Q: The target is the GAE domain of human AP-1 complex subunit gamma-like 2.

Target sequence: APIPDLKVFEREGVQLNLSFIRPPENPALLLITITATNFSEGDVTHFICQAAVPKSLQLQLQAPSGNTVPARGGLPITQLFRILNPNKAPLRLKLRLTYDHFHQSVQEIFEVNNLP

Starting nanobody, numbered sequentially along the chain: EVQLLESGGGEVQPGGSLRLSCAASGFTFSKYEMSWYRQAPGKQREWVSTIKPDGSTKYAESVKGRFTISRDNAKNTLYLQMSSLRAEDTAVYYCAAFRISSSGGSGGGVFSDVYWGQGTLVTVKP

Predicted starting complex, target first:
């Protein structure tokens, strides 16, 4: 069954959305796709998303689709996170976003709430 | 146990200077990326500056040219030299530490967690 997306970050028209898949053939696995979008007037460049989970979980980040989100709804960045949770431990995820926007550096760190 | 202890806050007139310190213990300081964040009353926490283990620095636009971040790995101490202070710099200043791990696969960095200090108050009088 599909799991609802979460909007987890918004700043000056830049948004980060998480979508989730739990493959039925591997119940310990959670696949998270992050999607960064930009509806502002300025490009997002040098975009990097970094992540942390508790030691009870294993996290692997796949290569992102790129590191730029052009202004005014340009092509988003997507990136797949793989979380392995064989012991059904509590799911916790922290994200760090770094990017340039309007010629300024942005560095934001937050915990994702309401993970499925 | 990880500890981050900020000091050096206080009251200052506009145009004045302060130097903040953050004494760190309980981890290998030289391996960590260190940052200053600040939070004014009623506002969200905002990033001020970061210094990486290799010594490279970045600054929020609001503080560029006025603040200098530095570290002394021998003393396990992070510093923020603040000059040309303005009323809008009034905030509680927090130091933060985290370490990027290469174990996250081809997609980039996994970090273990973020450690935060308790904060030190800087008040720039109107």
């Amino acid at each position: 069954a599909p799991i609802p997306d979460l909007k987890v970050f918004e700043r000056e028209g830049v948004q980060l959305n998480l979508s989730f898949i739990r493959p039925p053939e591997n119940p310990a696995l959670l696949l998270i796709t992050i999607t960064a979008t930009n509806f502002s007037e300025g490009d997002v460049t040098h975009f990097i998303c970094q992540a942390a989970v508790p030691k009870s979980l294993q996290l692997q980040l796949q290569a992102p689709s790129g590191n730029t989100v052009p202004a005014r709804g340009g092509l988003p960045i997507t990136q797949l996170f793989r979380i392995l949770n064989p012991n059904k431990a509590p799911l916790r995820l922290k994200l760090r976003l770094t990017y340039d926007h309007f010629h300024q550096s942005v560095q934001e760190i937050f915990e994702v709430n309401n993970l499925p | 146990e990880v500890q981050l202890l900020e000091s050096g806050g206080g009251e200052v007139q506009p145009g004045g200077s302060l130097r903040l310190s953050c004494a760190a213990s309980g981890f290998t300081f030289s391996k960590y990326e260190m940052s200053w964040y600040r939070q004014a009353p009623g506002k969200q926490r905002e990033w001020v500056s970061t210094i990486k283990p290799d010594g490279s620095t970045k600054y929020a636009e609001s503080v560029k040219g006025r603040f200098t971040i530095s570290r002394d790995n021998a003393k396990n101490t992070l510093y923020l030299q603040m000059s040309s202070l303005r009323a809008e710099d009034t905030a509680v200043y927090y130091c933060a530490a985290f370490r990027i791990s290469s174990s996250g696969g081809s997609g980039g960095g996994v970090f273990s967690d973020v450690y935060w200090g308790q904060g030190t108050l800087v008040t720039v009088k109107p």

All structures and outcomes here come from computational predictions of the interface, not from measurements.

The first trial is D113Y, in the binder's CDR3 loop, where the aspartate forms a salt bridge with target K94. What happens?

A: The mutation is predicted to destabilize the complex severely, so the starting design stays. No reliable binding arrangement emerges, which leaves the cause open: it could be the lost charge, the bulky ring, or both.

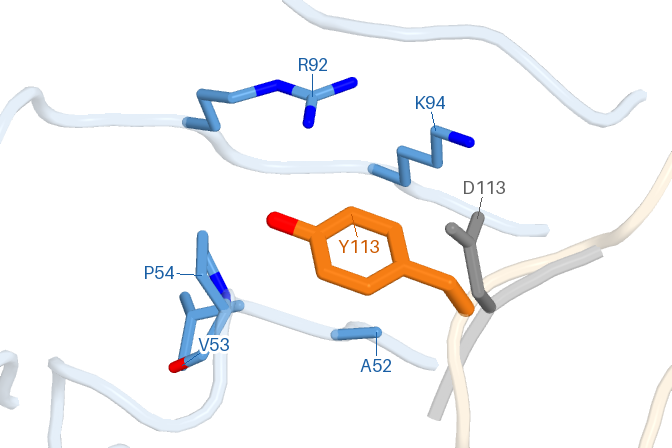
D113Y near target A52, V53, P54, R92 and K94, with the old side chain gray, the new one orange and target residues blue. Only one of the repeated predictions is pictured each time, with dashes for its possible hydrogen bonds; the text counts only contacts that most of the models share.

Q: Also in CDR3, F111 lies against target Q50, A51, A52, K94, L95 and R96, and its backbone hydrogen-bonds to that of A51. What does F111Q do?

A: It comes out far behind in the prediction and is dropped. The binder can no longer be placed with any certainty. A polar amide is probably a poor match for a patch formed by alanines and the hydrocarbon parts of longer side chains.

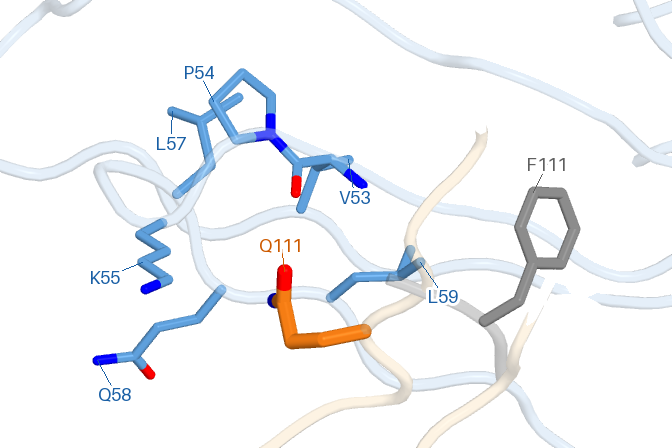
F111Q, with the old binder overlaid on the new pose, near target V53, P54, K55, L57, Q58 and L59.

Q: And if F111L puts leucine on that same patch?

A: Predicted affinity increases, making this the best design so far. Leucine keeps the contacts with target Q50, A51 and A52, including the backbone bond. Those with target K94, L95 and R96 drop away, as does the salt bridge from binder D113 to K94. The contacts alone don't explain the gain, though a smaller hydrophobic group may settle more easily against the strand.

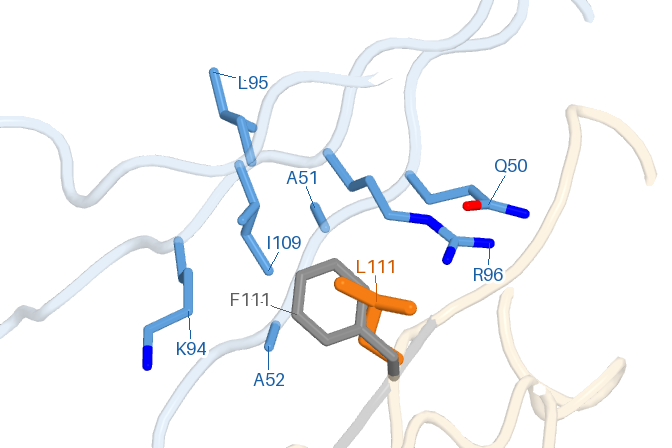
F111L among target Q50, A51, A52, K94, L95, R96 and I109.

Q: With L111 now resting on target Q50, A51 and A52, how does L111I compare?

A: The two are about level in silico, and leucine stays. Isoleucine touches the same residues and preserves the backbone bond, suggesting that hydrophobic character matters more here than where the side chain branches.

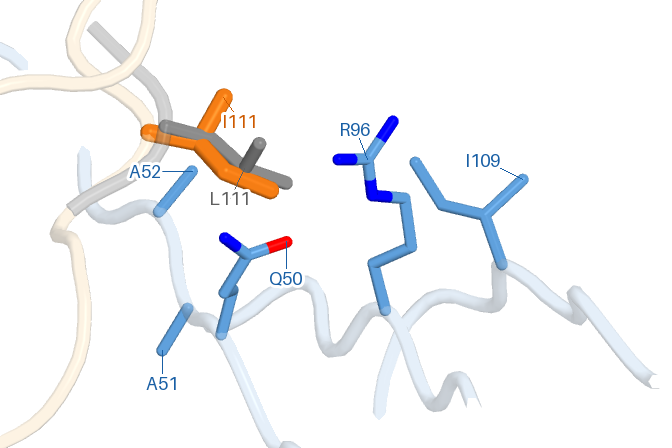
L111I beside target Q50, A51, A52, R96 and I109.

Q: What about R99G+V110I in CDR3? R99 has no lasting contact with the target, while V110 touches target L59.

A: The pair outperforms the best design so far in silico, and both mutations carry forward. G99 makes no stable contact either, but I110 reaches target L61 as well as L59. Binder S35 and Y37 also gain hydrogen bonds to target Q107. Fuller coverage of the leucines is a plausible reason, although neither mutation is tested alone.

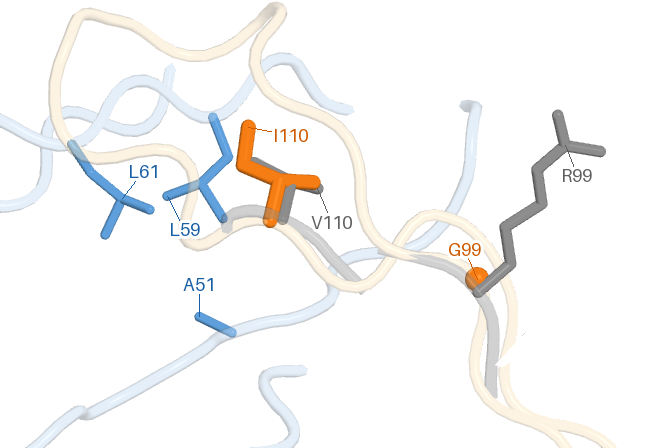
R99G+V110I, with target A51, L59 and L61.

Q: S102, in the same loop, has no regular partner on the target. Does adding a charge with S102D matter?

A: Predicted affinity is essentially unchanged, so serine remains. The aspartate finds no partner either, which probably leaves its charge with little to contribute.

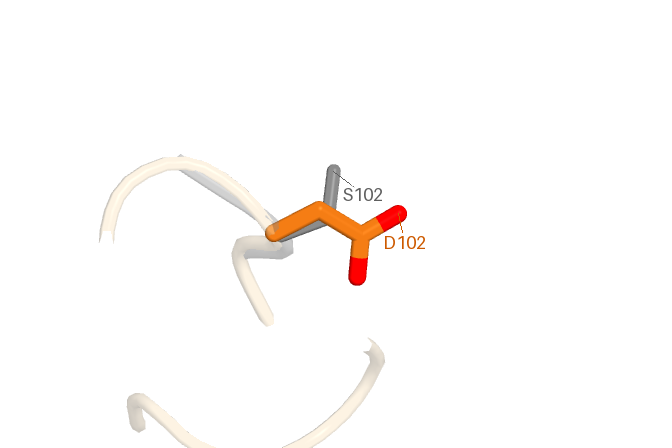
S102D, with no target residue close enough to draw.

Q: K31N removes a charge from CDR1, where the lysine makes no persistent target contact. How does it fare?

A: It roughly ties in the prediction and is not adopted. Asparagine also stays off the target. Some contacts disappear elsewhere, including a backbone bond between binder G104 and target L61, apparently at little cost.

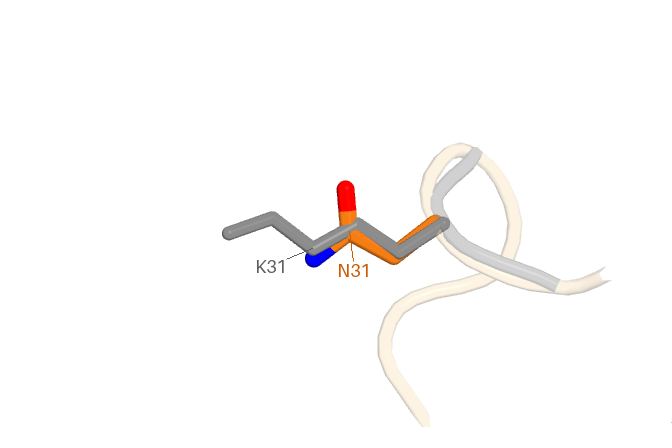
K31N, with no target residue within drawing range.

Q: In CDR2, K58 leans on target S105. What comes of K58R?

A: The predicted stability of the complex hardly moves, and lysine is retained. Arginine forms a salt bridge with target D100 and hydrogen bonds to target S105 and the Y99 backbone. Other contacts shift in both directions, with binder W47 leaving target V106, for example, so gains and losses may cancel.

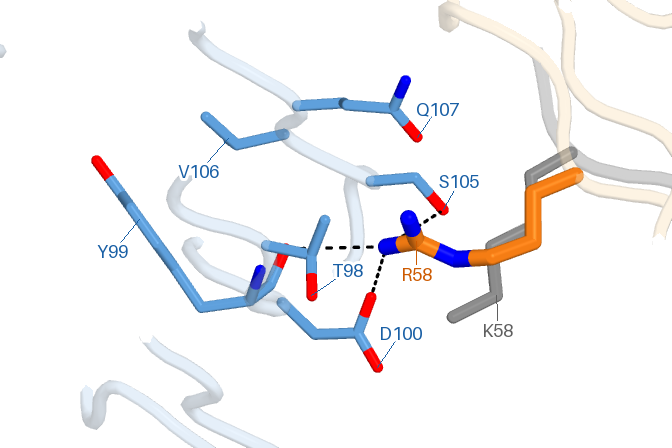
K58R near target T98, Y99, D100, S105, V106 and Q107.

Q: Binder G104 pairs its backbone with that of target L61. What if G104L gives this CDR3 position a side chain?

A: It performs about the same in silico, so glycine stays. Leucine lies against target L61 and Q62, but the backbone bond is gone. This looks like an even trade of hydrogen bonding for side-chain contact.

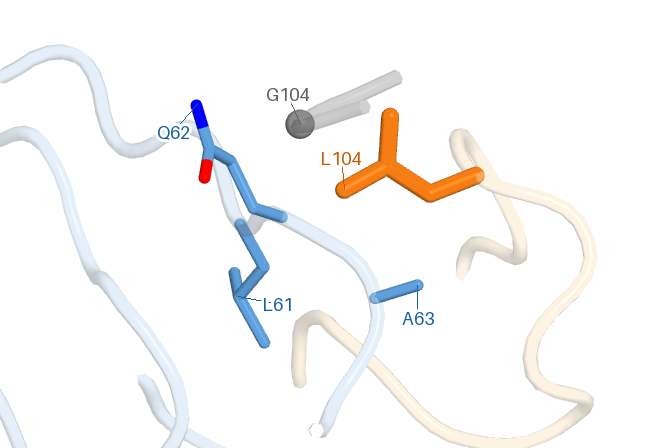
G104L, with the old binder superimposed on the new pose, beside target L61, Q62 and A63.

Q: Further along CDR3, G109 shares a backbone hydrogen bond with target A51, and I110 covers target L59 and L61. What does G109N+I110F do?

A: It comes out slightly behind in the prediction and is set aside. N109 touches target Q50 but lacks the bond to A51, while F110 keeps only L59. The larger residues may fit less snugly along the strand, though their effects cannot be separated.

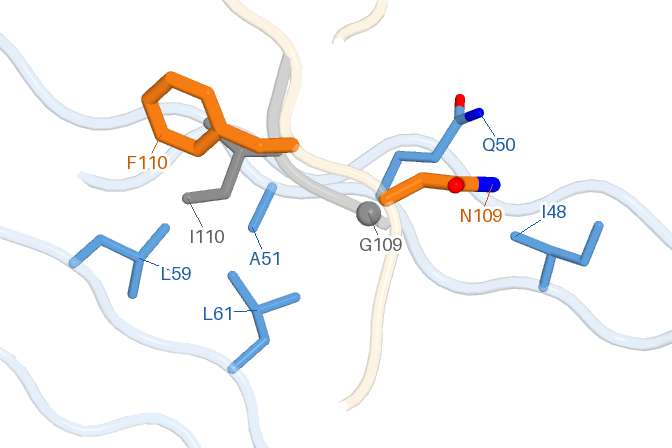
G109N+I110F among target I48, Q50, A51, L59 and L61.

Q: E33Y+G109R changes that same glycine, bonded to target A51, along with a CDR1 glutamate that forms a salt bridge with target R96. What is the result?

A: Predicted affinity decreases sharply, and neither mutation is kept. The modelled complex is too uncertain to read new contacts from. Removing the acidic partner of R96 could be responsible, as could crowding the strand with arginine, or both.

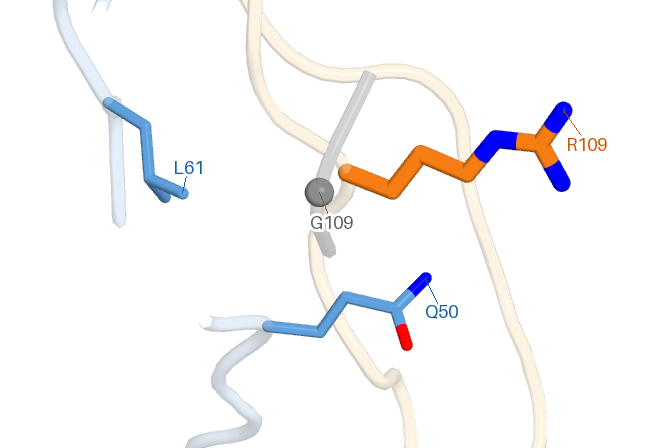
G109R, with target Q50 and L61.

Q: F29, in CDR1, does not consistently touch the target. How does F29V turn out?

A: It is predicted to stabilize the complex slightly and joins the best design so far. Valine makes no steady contact of its own. Elsewhere, binder I100 meets target Q50, and binder W47 takes over from S35 and Y37 in hydrogen-bonding to target Q107, while leaving target V106. Any benefit is presumably indirect, perhaps through a small shift in the loops.

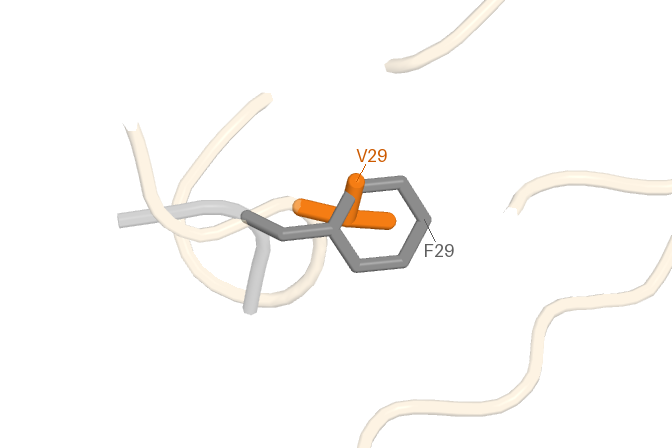
F29V, with no target residue near enough to show.

Q: At the base of CDR3, F98 sits against target R96 and I109. What happens with F98W?

A: It underperforms by a wide margin in silico, so phenylalanine stays. No dependable pose remains to inspect. Tryptophan is still aromatic, but its larger ring system may not fit the available space.

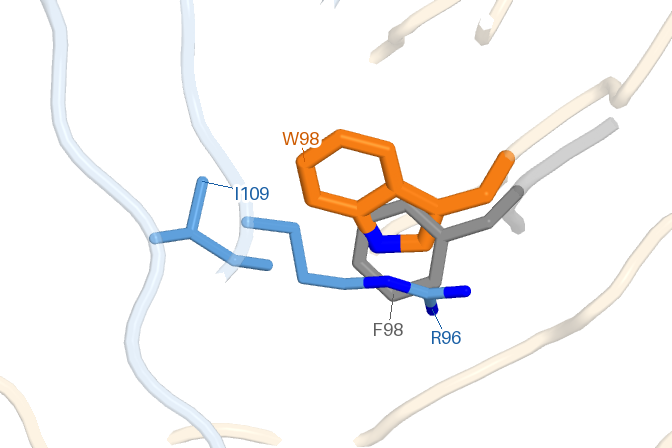
F98W beside target R96 and I109.

Q: And G105N+G107P in CDR3? G105 has no settled contact, and G107 only grazes target I48 and P64.

A: The prediction shows no real difference, and both glycines remain. N105 touches target Q62 and forms a backbone bond with A63, while P107 rests on target P64. However, binder G109 loses its bond to target A51, and binder K58 loses a salt bridge with target D100. The binder seems to exchange one set of contacts for another of similar value.

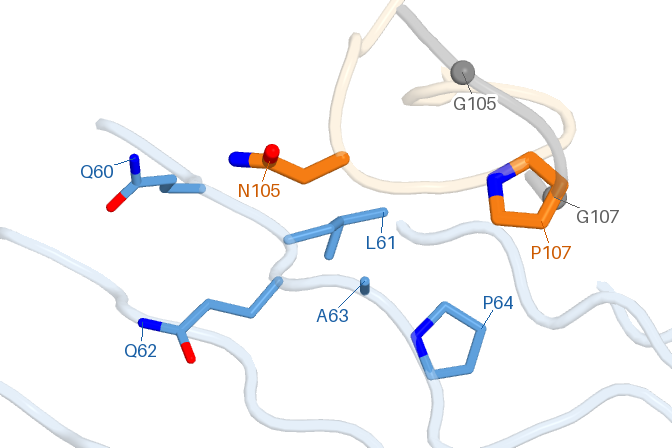
G105N+G107P, with the old binder aligned to the new pose, near target Q60, L61, Q62, A63 and P64.

Q: Which design is best overall?

A: The one carrying F29V+R99G+V110I+F111L. It comes out far ahead of the starting nanobody in the prediction, and its interface is modelled with confidence.

Final sequence: EVQLLESGGGEVQPGGSLRLSCAASGFTVSKYEMSWYRQAPGKQREWVSTIKPDGSTKYAESVKGRFTISRDNAKNTLYLQMSSLRAEDTAVYYCAAFGISSSGGSGGGILSDVYWGQGTLVTVKP

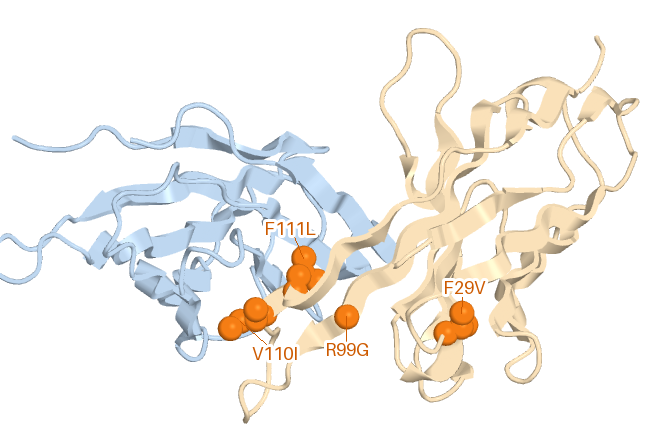
The whole final complex, with the target pale blue, the binder pale orange and side chains that differ from the start as orange spheres.

Q: What does this target want from a binder?

A: The predictions favor a CDR3 that lies along the target strand around A51, with binder G109 and L111 supplying backbone hydrogen bonds. At binder position 111, leucine or isoleucine is preferred to phenylalanine, and polar glutamine is strongly disfavored. Isoleucine at 110 covers target L59 and L61, though its advantage appears only together with R99G.

Around that core, the favored design keeps acidic E33 paired with target R96, and the ring of F98 against target R96 and I109. Binder Y37 and W116 also contact I109, W47 and T50 hydrogen-bond to target Q107, and K58 pairs with target D100.

The predictions argue against adding bulk through F98W or D113Y, and against both combinations that replace G109. Extra contacts from binder position 58 or the glycine-rich middle of CDR3 bring no clear gain in predicted affinity, so a good fit at the core appears to matter more than additional contacts around it.